Side-chain substitutions in a minibinder against arsenate reductase ArsC

The target was the arsenate reductase ArsC from Pseudomonadota.

Target sequence: MSTSLSTSMPVVRVLILCTGNSARSIMAEGAINALGRGRVLAYSAGSRPTGQVHPLALAQLARAGFAVGTPHSKSWDCFAAPGCPPMDFVITVCDNAAGETCPVWPGQPVRAHWSLPDPAAPAPHPEAQEAAFGAVFAEILRRVHAWLGDAPEALDQAALVERLRAIPIHPAPGAFDHAAP

Starting binder sequence: MDVRELLNEEELKEKLEEVKEAVKEGKGGFSLVQFTYDEKHGVNLEFYPSEKTVDLIIFGEKFMYRKEYSLDEVKSVEDVIEIVARELEEVLQ

Modelled complex:
Amino acid sequence: MSTSLSTSMPVVRVLILCTGNSARSIMAEGAINALGRGRVLAYSAGSRPTGQVHPLALAQLARAGFAVGTPHSKSWDCFAAPGCPPMDFVITVCDNAAGETCPVWPGQPVRAHWSLPDPAAPAPHPEAQEAAFGAVFAEILRRVHAWLGDAPEALDQAALVERLRAIPIHPAPGAFDHAAP
Amino acid sequence: MDVRELLNEEELKEKLEEVKEAVKEGKGGFSLVQFTYDEKHGVNLEFYPSEKTVDLIIFGEKFMYRKEYSLDEVKSVEDVIEIVARELEEVLQ
Repeated sequence: MSTSLSTSMPVVRVLILCTGNSARSIMAEGAINALGRGRVLAYSAGSRPTGQVHPLALAQLARAGFAVGTPHSKSWDCFAAPGCPPMDFVITVCDNAAGETCPVWPGQPVRAHWSLPDPAAPAPHPEAQEAAFGAVFAEILRRVHAWLGDAPEALDQAALVERLRAIPIHPAPGAFDHAAP
Repeated sequence: MDVRELLNEEELKEKLEEVKEAVKEGKGGFSLVQFTYDEKHGVNLEFYPSEKTVDLIIFGEKFMYRKEYSLDEVKSVEDVIEIVARELEEVLQ
């Protein structure tokens, strides 16, 4: 059954969580906003925000041609307060955030865990660090494409939930060897 | 494009008062005013009372432009209209 074109579906809101809100969650927020076509809007936050966005996260977004402006590192408390529009989805991207006691989110969003290694973990040299960011960003893009496809504006909430739950969260063998988890 | 025609001034005024109260009470949170300037693009004002900032976001099919302002710069409906008009002109060139 086709959706009525005279009625726009409500904006779907996604909160992406990581402890520092400086790298993985910033990249995921940027990718989802760029690919969400105005129908799926992402926000990001941290349990212990660093206050600064990692330059290599911004570099990955820029190389992809995603115009993300000036994203900022912020506390997840911003999204738990009364008056905040409820999130439809909350996605954790690091294991530390998944294990922390989080606020009660208004609206009881659908939860998912997109475990990703920390690309800012110490690397033997700068090129290895850049490669780590590139690999994590590529995996973020794969998950976002699998979730949203080419026409997210045509997906209702049930379809978004079903597609989110179907995404394989197993990194390729060897791709993230020796990374936490 | 006339920004006044795109927004609900009454809703915006109410939201600005909510943000002012949240700042006075020391509350955090997130408030949003959204409007559309054509079929493919939207504009959000995202208010962060604990940070005392507001983000202006212009987004569409392939992009998202975001610029941060201090709440001291965004105190009235007129401030919002001026800021949105200026940033839309920059983006839409």

However plausible, all structures and binding effects described here were computed, not measured.

The first variant combined L32K in the binder's first strand, E61L and K62Y in a loop, and M64V in the fourth strand. The starting design could not be placed reliably on the target, so the old residues had no assignable contacts. One would expect this variant to bind more weakly than the start. It too lacked a dependable pose, leaving the difference unexplained, and the start remained the working design.

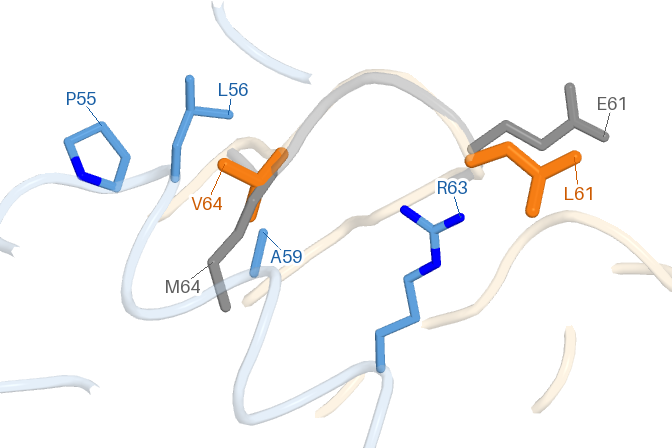
M64V and E61L near target P55, L56, A59 and R63, with the old binder overlaid on the new pose (old side chains gray, new ones orange, target residues blue). Only one of the repeated predictions is pictured each time, with dashes for its possible hydrogen bonds; the text counts only contacts that most of the models share.

The next variant brought F59L to the third strand and M64L, K67E and E68Y to the fourth, again replacing residues without defined contacts. It was predicted to show far stronger binding than the start and became the working design. A pose now emerged: binder L59 rested on target V11, L64 on target N33 and L41, and Y68 on target T70 and H72, while binder E67 lay against target G69 and hydrogen-bonded to T70. The leucines probably suited the nonpolar surface at V11 and L41, and tyrosine offered a broad ring for packing, but no single substitution could be credited.

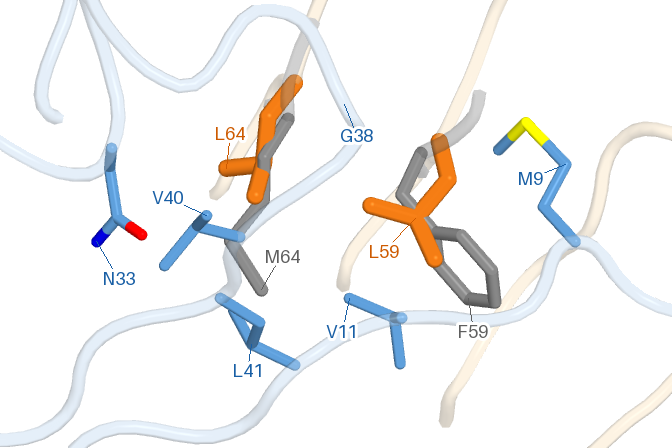
M64L and F59L with target M9, V11, N33, G38, V40 and L41, the old binder overlaid on the new pose.

E39N, G42S, L59T and E67I were then made together. Binder E39, in a loop, grazed target T7, and G42, in the second strand, had no lasting partner; L59 and E67 made the contacts just described. Modelled affinity fell sharply relative to the working design, which was kept. Binder N39, S42 and T59 made no stable contact, and I67 only brushed target T70. Threonine was probably too small and polar to cover target V11, and an isoleucine side chain cannot hydrogen-bond, though these effects were not separated.

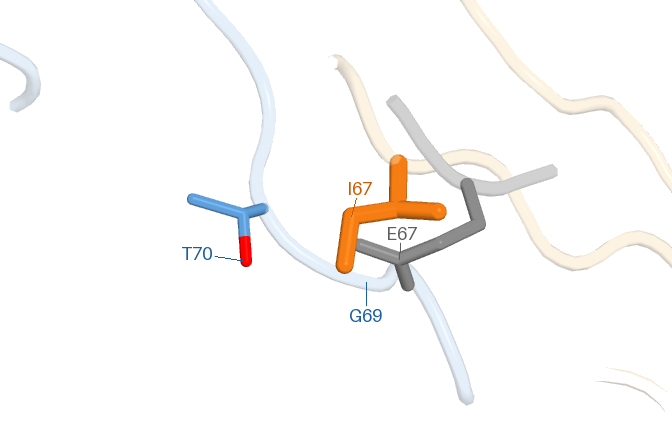
E67I beside target G69 and T70.

E51D shortened a binder loop residue that lay against target K74. One would expect this variant to bind much more weakly than the working design, and it was set aside. The aspartate only skimmed target H72 and S73. Since the charge was unchanged, the lost packing against K74 seemed the likelier cause.

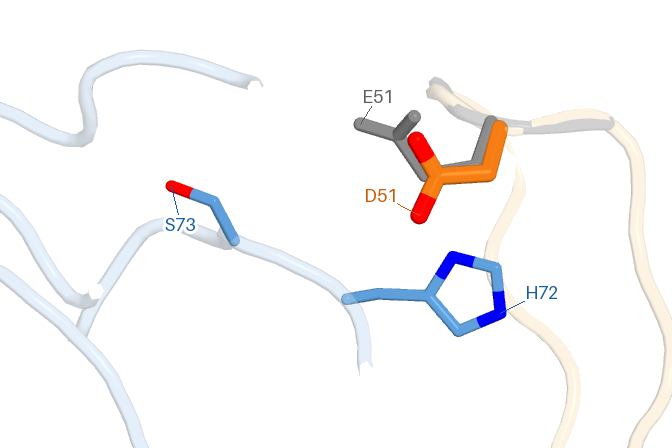
E51D with target H72 and S73, the old binder overlaid on the new pose.

K40E reversed the charge of a binder loop residue in light contact with target T7. The variant was predicted to show weaker binding than the working design, and was not retained. The glutamate made an equally faint contact with target L5, an exchange too minor to explain the result.

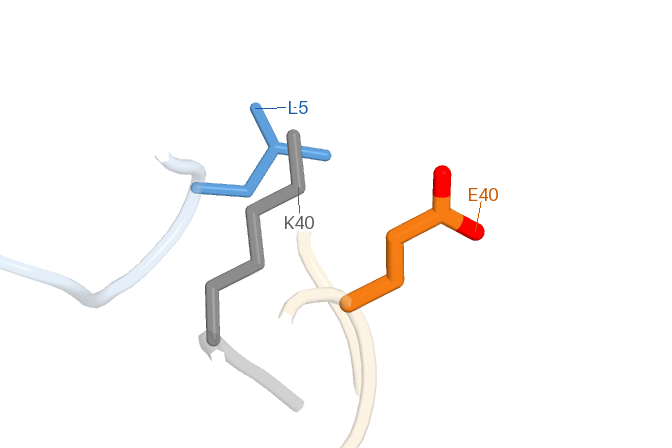
K40E near target L5, the old binder overlaid on the new pose.

Another variant combined F35H in the first strand, N44L in the second, and F63K and E67Q in the fourth. Binder F35 grazed target L5, N44 target R13 and L41, and F63 target R37 and G38, while E67 engaged target G69 and T70. Computed affinity was roughly maintained, and the working design stayed unchanged. Binder H35 lost contact, L44 still brushed R13, and K63 still brushed R37 and G38. Binder Q67 stayed against G69 and hydrogen-bonded to the backbone of T70, and the backbone of binder Y68 gained a hydrogen bond to T70. A neutral polar side chain could apparently serve at position 67, although gains may have masked losses.

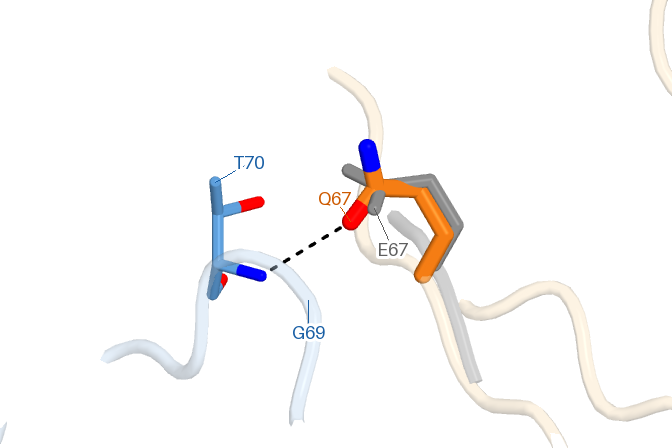
E67Q beside target G69 and T70.

F30M replaced a binder loop phenylalanine that sat against target G83, C84 and P85. The variant would be expected to bind less tightly than the working design, and was dropped. Methionine packed against target Y43, C84 and P85, and new backbone hydrogen bonds joined it to target C78 and binder R66 to target G69. The flat, rigid ring probably fitted this target loop better than a flexible chain did, by enough to outweigh the added bonds.

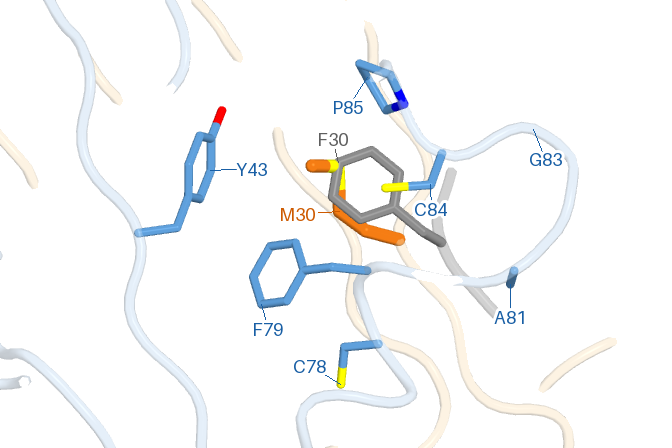
F30M among target Y43, C78, F79, A81, G83, C84 and P85.

The loop substitutions H41Y and E51K were next combined with the strand substitutions N44S and I57S. Binder H41 had no persistent contact, N44 grazed target R13 and L41, E51 lay against target K74, and I57 covered target L41. The variant was predicted to show far weaker binding than the working design, which stood. It could not be placed with confidence, so its contacts were unknown. Repulsion between the new lysine and K74, or loss of nonpolar cover over L41, could each have contributed.

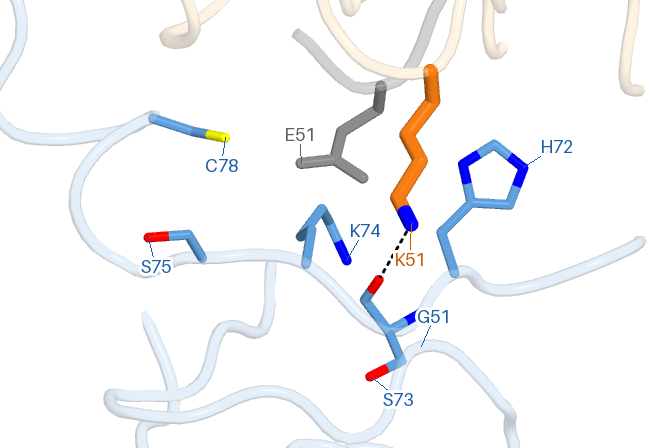
E51K with target G51, H72, S73, K74, S75 and C78.

F63T altered only the fourth-strand residue that lightly touched target R37 and G38. With the working design as reference, predicted affinity decreased, and phenylalanine was kept. Threonine made no lasting contact, perhaps because it was too short to reach a target loop that both phenylalanine and lysine had reached.

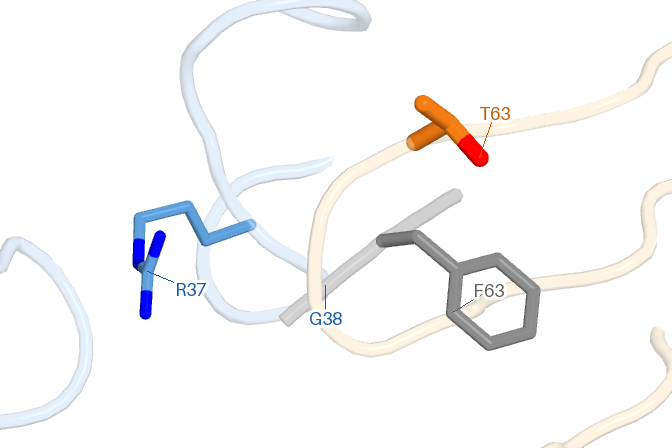
F63T near target R37 and G38.

F30N, Q34A, F35M and F63R followed as a group. Binder F30 rested on target G83, C84 and P85; in the first strand, Q34 packed against target L5 and F35 grazed it; F63 brushed target R37 and G38. One would expect this variant to bind far more weakly than the working design, and it was discarded. No reliable pose remained. Exchanging the ring at position 30 for a small polar amide was a plausible cause, but the other substitutions could have shared the blame.

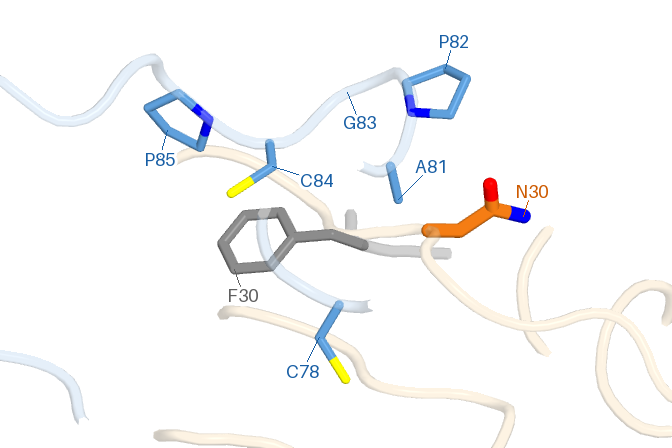
F30N with target C78, A81, P82, G83, C84 and P85, the variant overlaid on the earlier design's pose.

T53S removed a methyl group from a third-strand residue in marginal contact with target H72. The variant was predicted to bind on a par with the working design, which kept its threonine. Serine touched H72 just as lightly, suggesting that the methyl group contributed little.

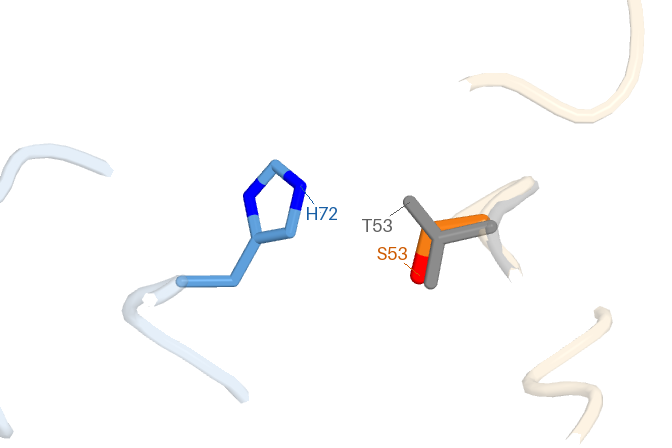
T53S beside target H72.

E46D shortened a second-strand glutamate that formed a salt bridge with target R13 and both hydrogen-bonded to and packed against target Y43. Modelled affinity increased, and the variant became the working design. The aspartate gave up the salt bridge and hydrogen bond and merely grazed Y43, while binder F30 gained packing against target F79. The local contacts did not explain the improvement; possibly the shorter side chain let the binder settle so that F30 fitted more closely.

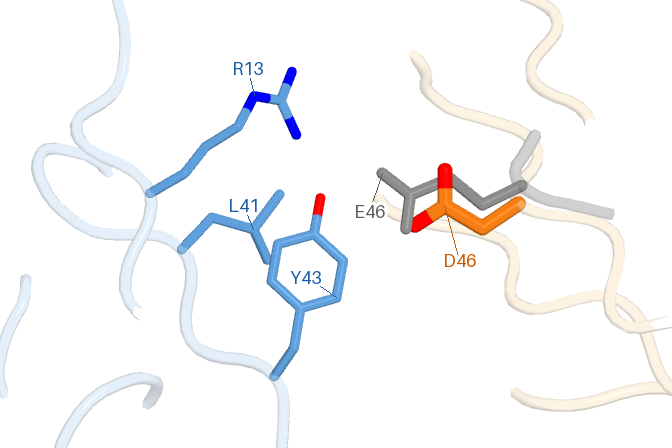
E46D with target R13, L41 and Y43.

On this background, N44H enlarged a second-strand residue that lightly touched target L5, R13, L41 and Y43. The variant would be expected to bind more weakly than the working design, so asparagine stayed. Histidine brushed target V11, R13 and L41, and the pose shifted. Binder F30 gained a backbone hydrogen bond with target C78 and contact with M87, and binder Q34 hydrogen-bonded to target R13. However, binder K62 left target R37 and E153, and binder F63 lost its backbone hydrogen bond with R37. The rigid imidazole ring may have tilted the binder away from the R37 loop.

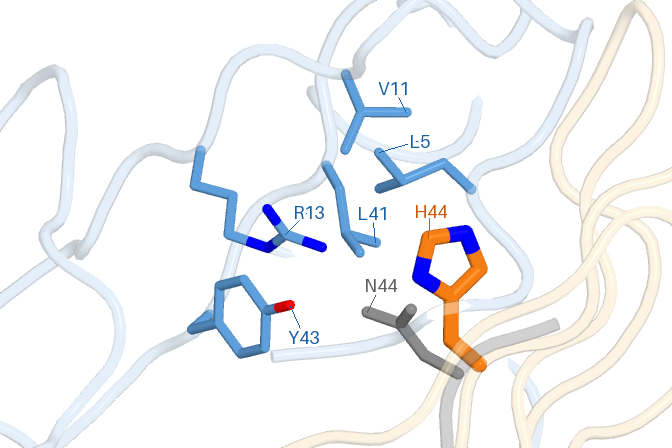
N44H among target L5, V11, R13, L41 and Y43.

E51T changed the binder loop glutamate, which by then lay against both H72 and K74 of the target. The variant was predicted to show stronger binding and became the working design. Threonine preserved both contacts and added a hydrogen bond to H72. Taken with E51D, this suggested that the position needed neither length nor negative charge so much as a side chain that could pack here and present a well-placed polar group.

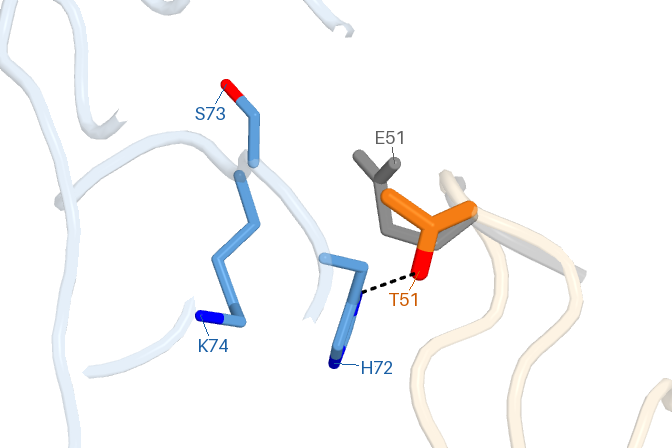
E51T with target H72, S73 and K74.

L32F, K40W, G42N and F63L were made together. Binder L32 rested on target P85, K40 grazed target T7, S8 and M9, G42 grazed target S8, and F63 shared a backbone hydrogen bond with target R37. Computed affinity decreased greatly relative to the working design, which was retained. Binder F32 packed against target R13 and P85, W40 found no stable partner, N42 brushed target V11 and G38, and L63 lay against target N33. The binder moved, gaining hydrogen bonds from its F30 backbone, N44 and D46 to target C78, R13 and Y43, respectively. Meanwhile binder Y48 came away from target H72 and C78, and T51 lost its bond to H72. Added bulk may have displaced the binder from the H72 patch, although no substitution was tested alone.

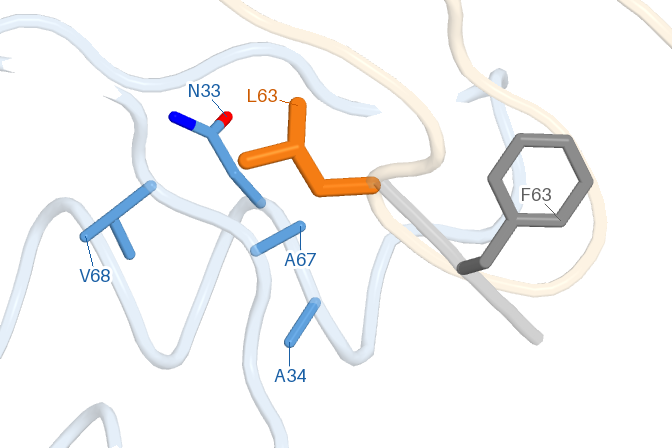
F63L with target N33, A34, A67 and V68, the old binder overlaid on the new pose.

The best design overall carried E46D, E51T, F59L, M64L, K67E and E68Y. Its interface was modelled with confidence, and it was predicted to bind far better than the start.

Final binder sequence: MDVRELLNEEELKEKLEEVKEAVKEGKGGFSLVQFTYDEKHGVNLDFYPSTKTVDLIILGEKFLYREYYSLDEVKSVEDVIEIVARELEEVLQ

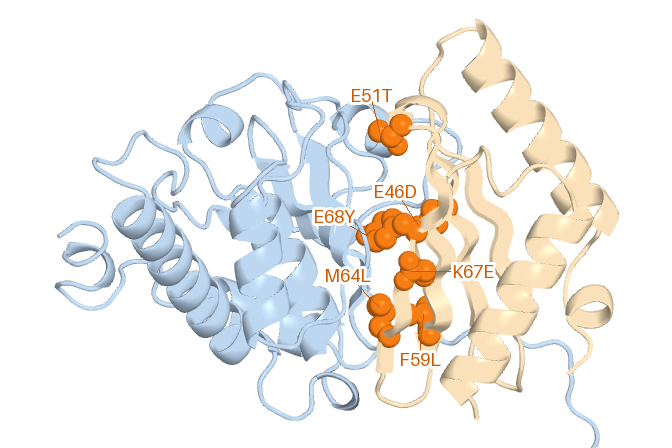
The final complex, with the target pale blue, the binder pale orange and side chains that differ from the start as orange spheres.

The predictions favored a binder that held several target patches at once. Aliphatic side chains at binder positions 57, 59 and 64 covered target V11, L41 and N33. Phenylalanine at binder position 30, supported by L32, fitted the target surface from F79 to P85. Around target H72 and K74, the favored design placed tyrosines at 48 and 68 and a small hydrogen-bonding threonine at 51. Binder K62 and the F63 backbone engaged target R37, and binder R66 formed a salt bridge with target E29. Aspartate was preferred to glutamate at binder position 46, while 53 tolerated serine and 67 appeared to accept glutamine.

The predictions disfavored methionine at binder position 30, glutamate at 40, histidine at 44, aspartate at 51 and threonine at 63. Less certainly, because they came in groups, they also disfavored small polar residues at 57 and 59, lysine at 51 and isoleucine at 67. Extra hydrogen bonds did not raise predicted affinity when they came at the cost of established packing.